# Mutational analysis of a nanobody against an ArnR1-like protein

The target is an ArnR1-like winged helix-turn-helix domain-containing protein from Methanosarcinaceae.

Target sequence: MLEEDDLDHMIMAKPSERERVKMEHEFMHKAASHPVRRQLIKKIGAFGSTKDEIQQDTDIDDKLFKYHTEYLMNGDLLNLVNGKYFLTEKGLELLSNIN

Starting nanobody, numbered sequentially along the chain: EVQLVESGGRLVRTGGSLRLSCAASGDTSGIIAMGWFRQAPGKEREVVAEILSKNNSTWHADFVKGRFTISRDNAKNTVYLQMNSLKPEDTAVYYCAAATLGPDGRREIHWGQGTQVTVSS

Structure prediction before any mutation:
Amino acid sequence: MLEEDDLDHMIMAKPSERERVKMEHEFMHKAASHPVRRQLIKKIGAFGSTKDEIQQDTDIDDKLFKYHTEYLMNGDLLNLVNGKYFLTEKGLELLSNIN
Amino acid sequence: EVQLVESGGRLVRTGGSLRLSCAASGDTSGIIAMGWFRQAPGKEREVVAEILSKNNSTWHADFVKGRFTISRDNAKNTVYLQMNSLKPEDTAVYYCAAATLGPDGRREIHWGQGTQVTVSS
């Protein structure tokens, strides 16, 4: 259970609003720059995909899959719901820009 | 609600060509993508191609690359699948699909009833 001081410390560690916006823009650009992440985003598509469907016929092993899906999830580009990966609204926007 | 109606499935010989159509109607304003899926007897439904509503970006599965092409009418409510160099392995029920994104961000997938494509030797 978090104490009041622990919560305040977590809040104070957050970047400023300006820093947050800059970090988000840099993150979106960086997310689209990596070939594995571009492949993941395209394979997931607008309809969603399971891990097995995403990895089929690719060179994406479990370590690469885990690293890059967590990268995308941390950036609010990807969600996992009942074993199926779906792009968020931000993720769909990124998909439309990659091509 | 979105309604999808496929047409164009029929019997064709190996090496032949076929064009499938899918008309979307009803509340189409929320459609973010349309696509084609197929399901062969005894197999799971699999994605064939997708097209995004925003910029008409397309994606095709590797097993159909160079042979099948998804496209969209400029009115953006009808999608097509041009299928060339057909093989017996392409025999399946082909389903049109639409993805919608509601105001709360939830993804819904709408399916047509399917159209049968049969490729004979």
């Amino acid at each position: 259970m978090l104490e009041e001081d622990d919560l305040d410390h977590m809040i104070m560690a957050k970047p400023s609003e300006r820093e947050r916006v800059k970090m988000e823009h840099e993150f979106m650009h960086k997310a689209a720059s990596h070939p594995v992440r571009r492949q993941l985003i395209k394979k997931i598509g607008a309809f969603g995909s399971t891990k097995d469907e995403i990895q089929q016929d690719t060179d994406i092993d479990d370590k690469l899959f885990k690293y890059h899906t967590e990268y995308l999830m941390n950036g609010d580009l990807l969600n996992l719901v009942n074993g199926k990966y779906f792009l968020t609204e931000k993720g769909l926007e990124l998909l439309s820009n990659i091509n | 609600e979105v309604q999808l109606v496929e047409s164009g499935g029929r019997l064709v010989r190996t090496g032949g060509s076929l064009r499938l159509s899918c008309a979307a109607s009803g509340d189409t304003s929320g459609i973010i993508a349309m696509g084609w899926f197929r399901q062969a007897p005894g197999k799971e439904r699999e994605v064939v191609a997708e097209i995004l509503s925003k910029n008409n970006s397309t994606w095709h599965a590797d097993f159909v690359k160079g042979r099948f092409t998804i496209s969209r009418d400029n009115a953006k409510n009808t999608v097509y699948l041009q299928m060339n160099s057909l093989k017996p392995e392409d025999t399946a029920v082909y389903y049109c699909a639409a993805a919608t994104l509601g105001p709360d961000g939830r993804r819904e997938i709408h399916w047509g009833q399917g159209t049968q494509v049969t490729v004979s030797s």

All structures and binding effects described here are computed predictions, and none has been measured.

## p.Ser57Glu and p.Ala97His

In the starting nanobody, Ser57 (CDR2) rests against target Asn99, and Ala97 (CDR3) against target Phe47. The double change is predicted to hurt binding severely. The mutant cannot be placed reliably on the target, so its contacts are unknown. Histidine may crowd Phe47, but neither mutation is tested alone.

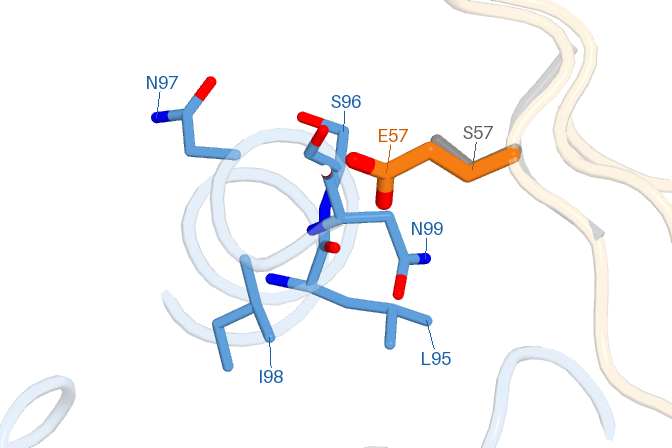
p.Ser57Glu overlaid on the starting pose, with the old side chain gray, the new one orange and target residues Leu95 to Asn99 blue. Only one of the repeated predictions is pictured each time, with dashes for its possible hydrogen bonds; the discussion ignores those that don't recur across predictions.

## p.Arg107Thr

Binder Arg107 (CDR3) hydrogen-bonds to the backbone of target Ala46 and Leu87 and lies against target Phe86. With threonine introduced, we expect binding to hold steady, and the starting design remains the current lead. Thr107 keeps only the Phe86 contact, suggesting that the hydrogen bonds bring little net benefit.

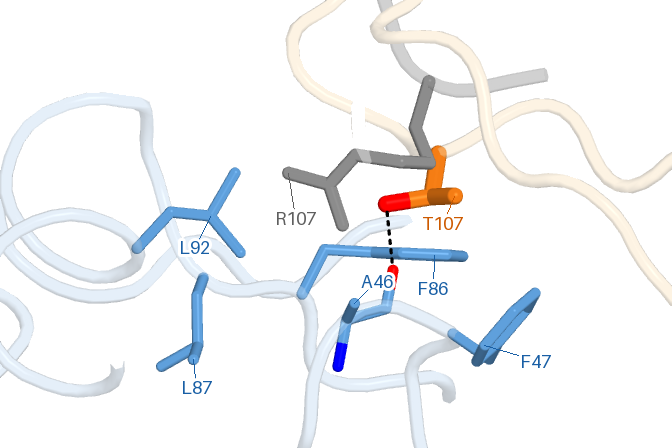
p.Arg107Thr with target Ala46, Phe47, Phe86, Leu87 and Leu92.

## p.Met34Leu and p.Leu101Tyr

Binder Met34 (CDR1) grazes target Phe47, while Leu101 (CDR3) contacts target Glu89. The pair is modelled as favorable for binding, and this mutant becomes the current lead. Leu34 still only grazes Phe47, Tyr101 lightly touches target Glu89 and Leu92, and binder Arg106 gains contact with target Val81. CDR3 may sit better, although these contacts do not single out either mutation.

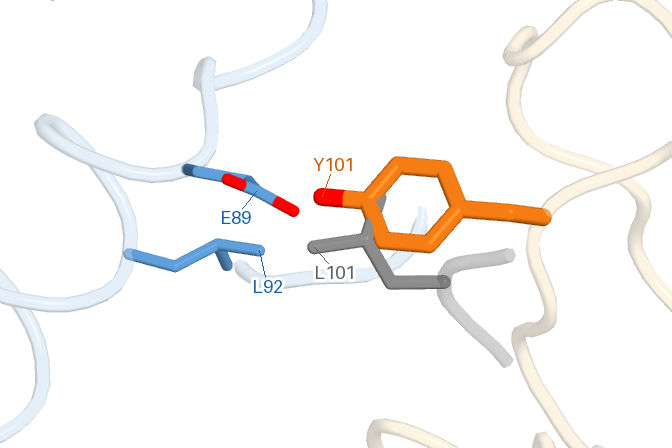
p.Leu101Tyr with target Glu89 and Leu92.

## p.Ser29Phe and p.Arg107Thr

Binder Ser29 (CDR1) has no persistent target contact; Arg107 bonds to the backbone of target Ala46 and Leu87 and touches Phe86. In silico, these mutations should lower affinity, and they are dropped. Phe29 finds no partner, Thr107 retains only Phe86, and binder Ile32 gains packing against target Leu92. The lost bonds were dispensable earlier, so the contacts do not readily explain the decline.

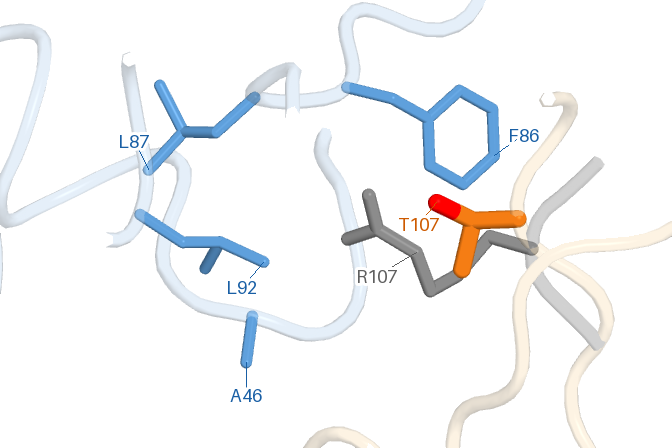
p.Arg107Thr with target Ala46, Phe86, Leu87 and Leu92.

## p.Ala97Leu and p.Tyr101Phe

Binder Ala97 sits against target Phe47, and Tyr101 brushes target Glu89 and Leu92. The predicted outcome is a loss of binding, so the current lead stands. Leu97 still meets Phe47, and Phe101 engages Glu89 and Leu92 more fully. Binder Glu50 gains contact with target Gly45, while binder Arg106 loses its packing against target Val81. Extra bulk at position 97 or the missing tyrosine hydroxyl could be responsible.

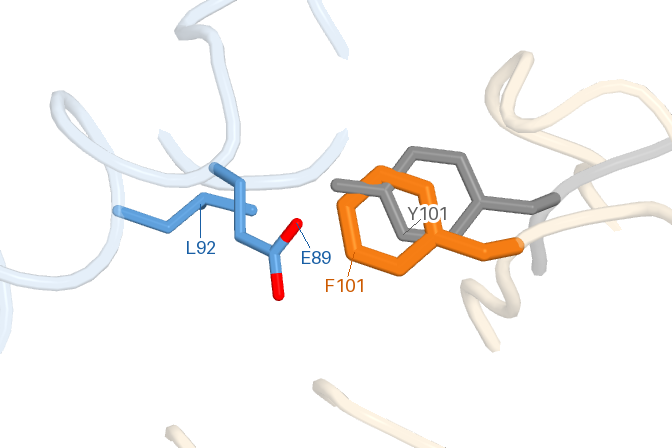
p.Tyr101Phe with target Glu89 and Leu92.

## p.Thr28Ile and p.Ile32Thr

In CDR1, Thr28 makes no lasting target contact and Ile32 only skims target Leu92. The combined change is predicted to help binding, and both mutations are carried forward. Ile28 remains outside the interface, whereas Thr32 settles against Leu92. Binder Tyr101 now hydrogen-bonds to the backbone of target Leu87 and Thr88, and binder Glu50 packs against target Ala46. Binder Trp59 loses contact with target Lys42, and Arg107 its bond to target Leu87. A smaller residue at position 32 may let Tyr101 seat better, though a contribution from Ile28 cannot be excluded.

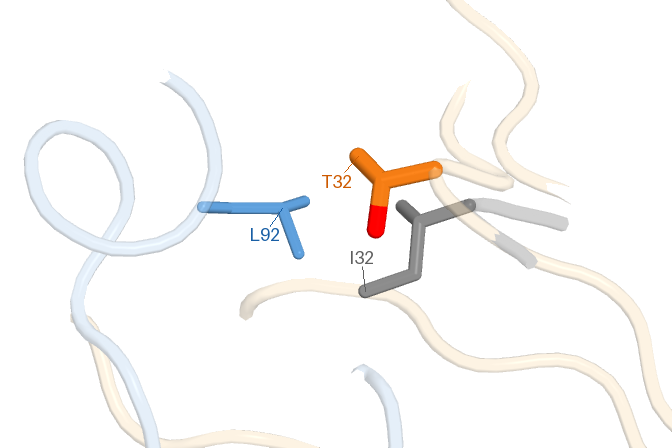
p.Ile32Thr with target Leu92.

## p.Arg106Glu

Binder Arg106 (CDR3) now makes only glancing contact with target Val81. If we introduce glutamate, modelled binding stays about the same, and the mutation is not kept. Glu106 has no stable partner. Tolerance of a charge reversal suggests that this position is peripheral.

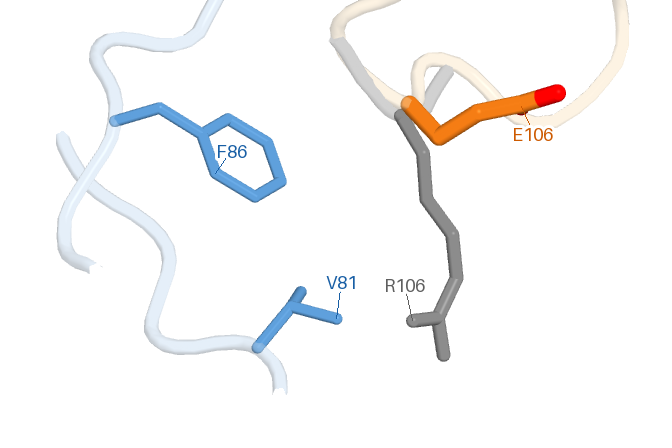
p.Arg106Glu with target Val81 and Phe86.

## p.Ser29Phe

Binder Ser29 still lacks a consistent target contact. On its own, p.Ser29Phe is predicted to be neutral for binding, leaving the current lead unchanged. Phe29 also fails to engage the target, which probably explains why the added ring brings nothing.

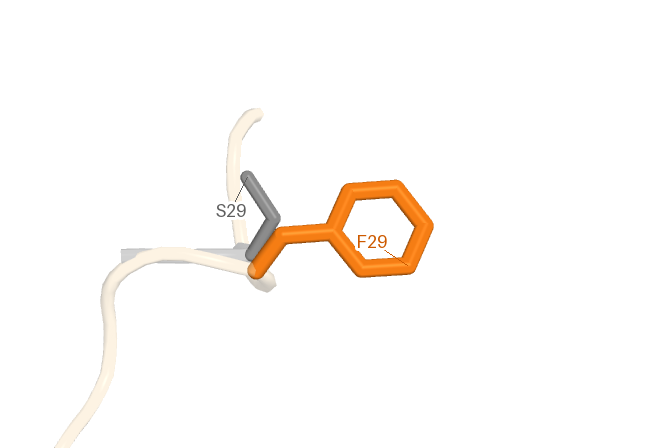
p.Ser29Phe, with no target residue near enough to be drawn.

## p.Thr32Trp

Binder Thr32 lies against Leu92 on a target helix. In silico, tryptophan here should lower affinity sharply, and threonine stays. Trp32 reaches both target Glu89 and Leu92. Its bulky indole may compete with binder Tyr101 for this surface; touching more of the target need not mean fitting it better.

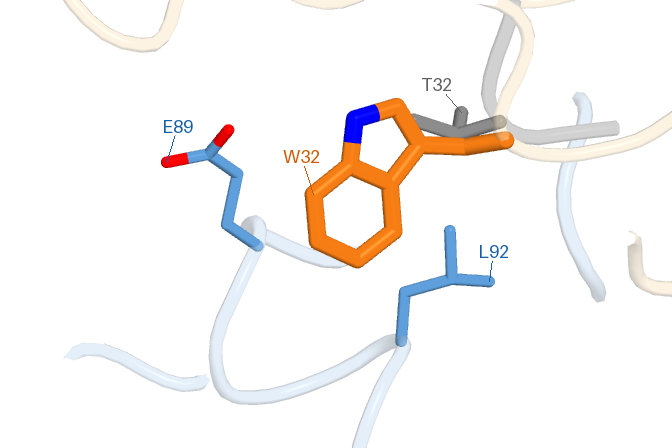
p.Thr32Trp with target Glu89 and Leu92.

## p.Thr58Gln and p.Tyr101Lys

Binder Thr58 (CDR2) has no regular partner, while Tyr101 bonds to the backbone of target Leu87 and Thr88 and rests on Thr88 and Glu89. The computed outcome is a large loss of binding, and the mutant is discarded. Gln58 just reaches target Asn99, and Lys101 only brushes Glu89 despite their opposite charges. Binder Arg107 regains its bond to Leu87 and contacts target Leu92, which binder Thr32 releases. Losing the tyrosine's interactions is the likelier cause, although the mutations are not separated.

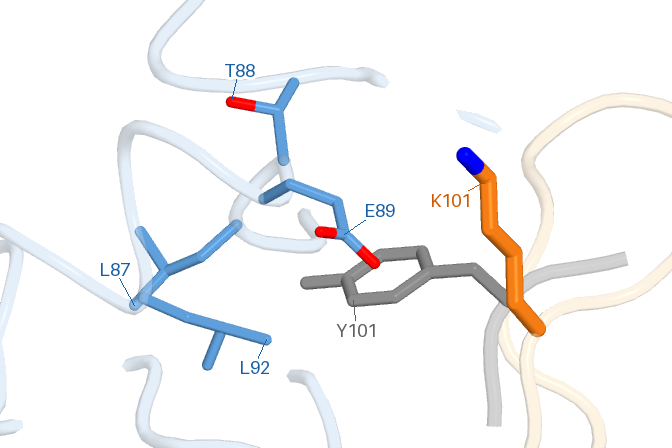
p.Tyr101Lys with target Leu87, Thr88, Glu89 and Leu92.

## p.Gly35Tyr and p.Ala98Tyr

Binder Gly35 (CDR1) and Ala98 (CDR3) both lightly touch target Phe47. The change is expected to hurt binding greatly and is not adopted. No reliable bound arrangement emerges. Two large rings may fill the space that Phe47 needs or disturb the nanobody's own packing.

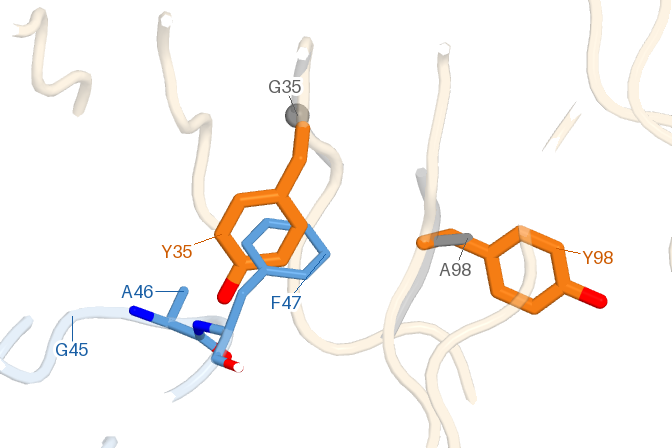
p.Gly35Tyr and p.Ala98Tyr overlaid on the current lead's pose, with target Gly45, Ala46 and Phe47.

## p.Tyr101Ile

Binder Tyr101 lies along target Thr88 and Glu89 and bonds to the backbone of Leu87 and Thr88. If we introduce isoleucine, we predict much looser binding, so tyrosine is retained. Ile101 keeps only the Glu89 contact, while binder Arg107 recovers its bond to Leu87. This single mutation isolates the importance of tyrosine, whose ring probably supplies packing while positioning the hydroxyl for hydrogen bonding.

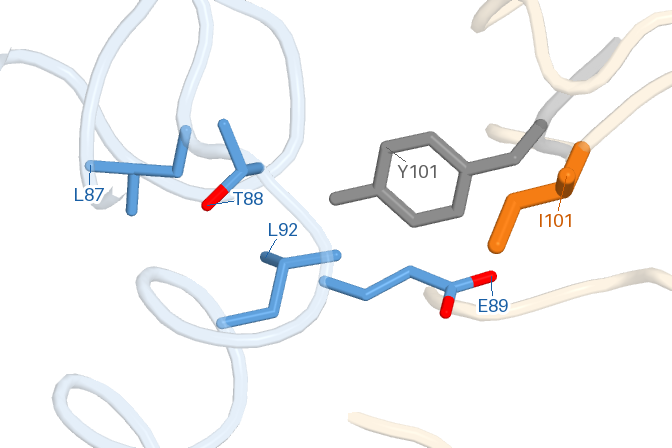
p.Tyr101Ile with target Leu87, Thr88, Glu89 and Leu92.

## p.Thr32Val and p.Lys54Ala

Binder Thr32 contacts target Leu92, and Lys54 (CDR2) forms a salt bridge with target Glu93. The pair is computed to be unfavorable for binding and is set aside. Val32 preserves the Leu92 contact, but Ala54 merely grazes target Ser96. Target Ala46 also loses its packing with binder Glu50 and its bond to binder Arg107. The missing salt bridge is a plausible cause, though the threonine hydroxyl may matter too.

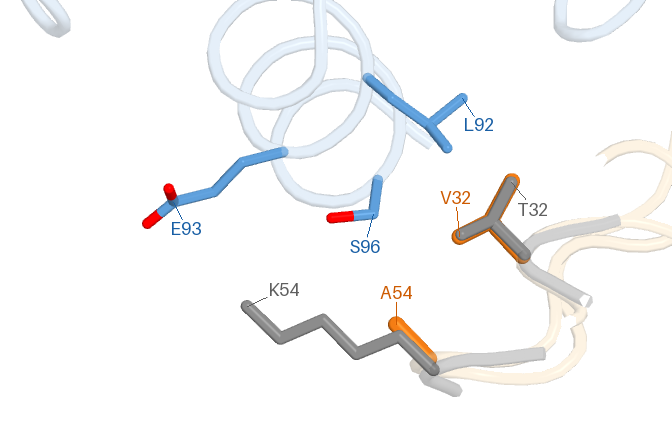
p.Thr32Val and p.Lys54Ala with target Leu92, Glu93 and Ser96.

## p.Ala98Asp

Binder Ala98 has marginal contact with target Phe47. In silico, aspartate should not appreciably alter affinity, and the current lead stands. Asp98 touches Phe47 just as lightly, so its charge may point away from the ring.

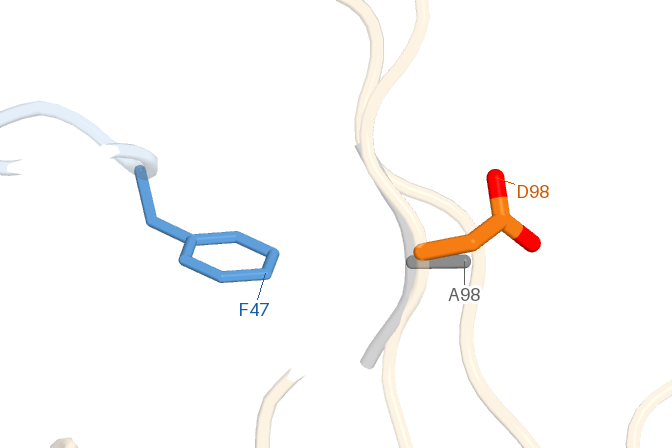
p.Ala98Asp with target Phe47.

## p.Ala33Ser and p.Ile109Leu

Binder Ala33 (CDR1) and Ile109 (CDR3) both press against target Phe47. The predicted outcome is a large loss of binding, and neither mutation is kept. Leu109 still contacts Phe47, but Ser33 only skims target Ala46, Phe47 and Leu92. The nanobody shifts, its Glu50 losing packing with Ala46 and its Tyr101 the bond to target Thr88. The pocket around Phe47 seems sensitive to small changes in polarity, shape or both.

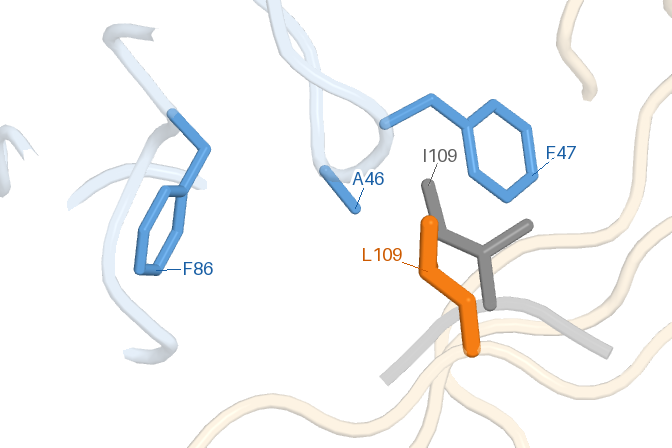
p.Ile109Leu with target Ala46, Phe47 and Phe86.

## p.Arg107Tyr

In the current lead, Arg107 bonds to the backbone of target Ala46 and contacts target Phe86. The change to tyrosine is predicted to hurt binding badly and is rejected. Tyr107 bonds to the backbone of target Phe47 and packs against Phe47 and Phe86, while binder Tyr101 gains contact with target Leu92. These contacts do not explain the loss, although a rigid ring may be hard to accommodate here.

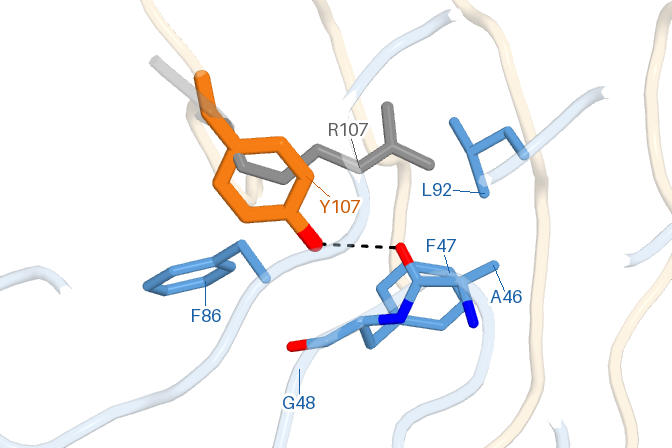
p.Arg107Tyr with target Ala46, Phe47, Gly48, Phe86 and Leu92.

## p.Arg107Thr

Binder Arg107 again starts out bonded to target Ala46 and resting on target Phe86. If we introduce threonine in this background, we expect tighter binding, and the mutant becomes the current lead. Thr107 keeps only the Phe86 contact, binder Tyr101 gains packing against target Leu92, and binder Glu50 loses packing against Ala46. The same mutation was predicted to be neutral at the start and unfavorable alongside p.Ser29Phe. Tyr101 has since taken over the bond to target Leu87, so a shorter neighbor may now cost less and leave it more room.

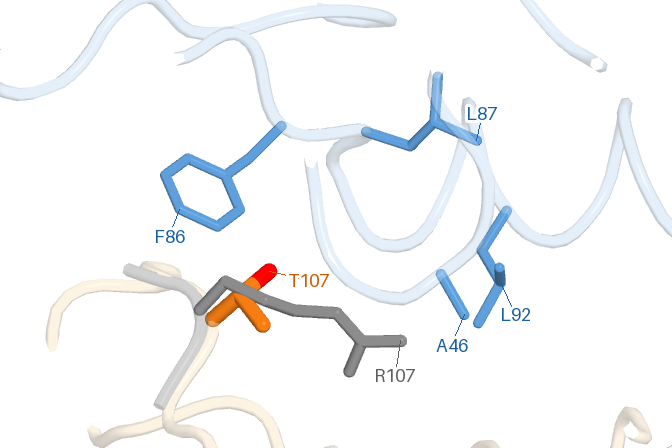
p.Arg107Thr with target Ala46, Phe86, Leu87 and Leu92.

## Combined p.Thr28Ile, p.Ile32Thr, p.Met34Leu, p.Leu101Tyr and p.Arg107Thr

The best design overall carries these five mutations. Its interface is modelled with confidence, and its predicted binding is far better than that of the starting nanobody.

Final sequence: EVQLVESGGRLVRTGGSLRLSCAASGDISGITALGWFRQAPGKEREVVAEILSKNNSTWHADFVKGRFTISRDNAKNTVYLQMNSLKPEDTAVYYCAAATYGPDGRTEIHWGQGTQVTVSS

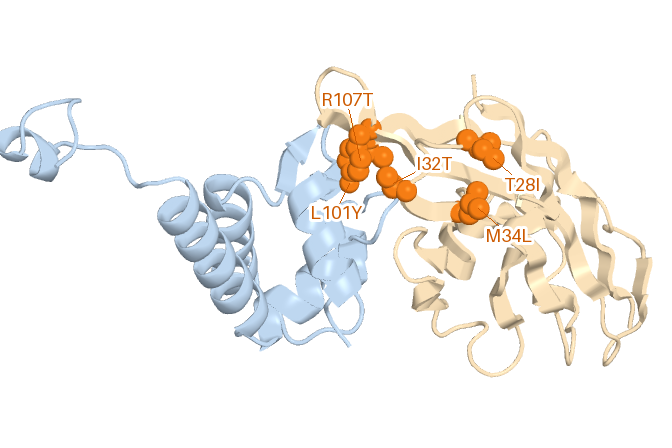
The final complex, with the target pale blue, the binder pale orange and side chains that differ from the start as orange spheres.

The predictions favor a close-fitting, largely nonpolar pocket for target Phe47, formed by the binder's small Ala33, Ala97 and Ala99 and larger Phe37 and Ile109. Binder Glu50 borders this pocket and bonds to the backbone of target Ala46. They also favor tyrosine at binder position 101, bonding to the backbone of target Leu87 and Thr88, together with compact threonines at 32 and 107 against target Leu92 and Phe86, respectively.

In CDR2, the favored design keeps hydrophobic Leu52 against target Leu95 and Ser96, positive Lys54 opposite target Glu93, and polar Asn55 bonded to the backbone of Ser96. The predictions argue against large aromatic residues at binder positions 32 and 107, replacing Tyr101 and, on the evidence of paired mutations, adding bulk or polarity to the pocket lining. Single mutations at binder positions 29, 98 and 106 bring no predicted gain.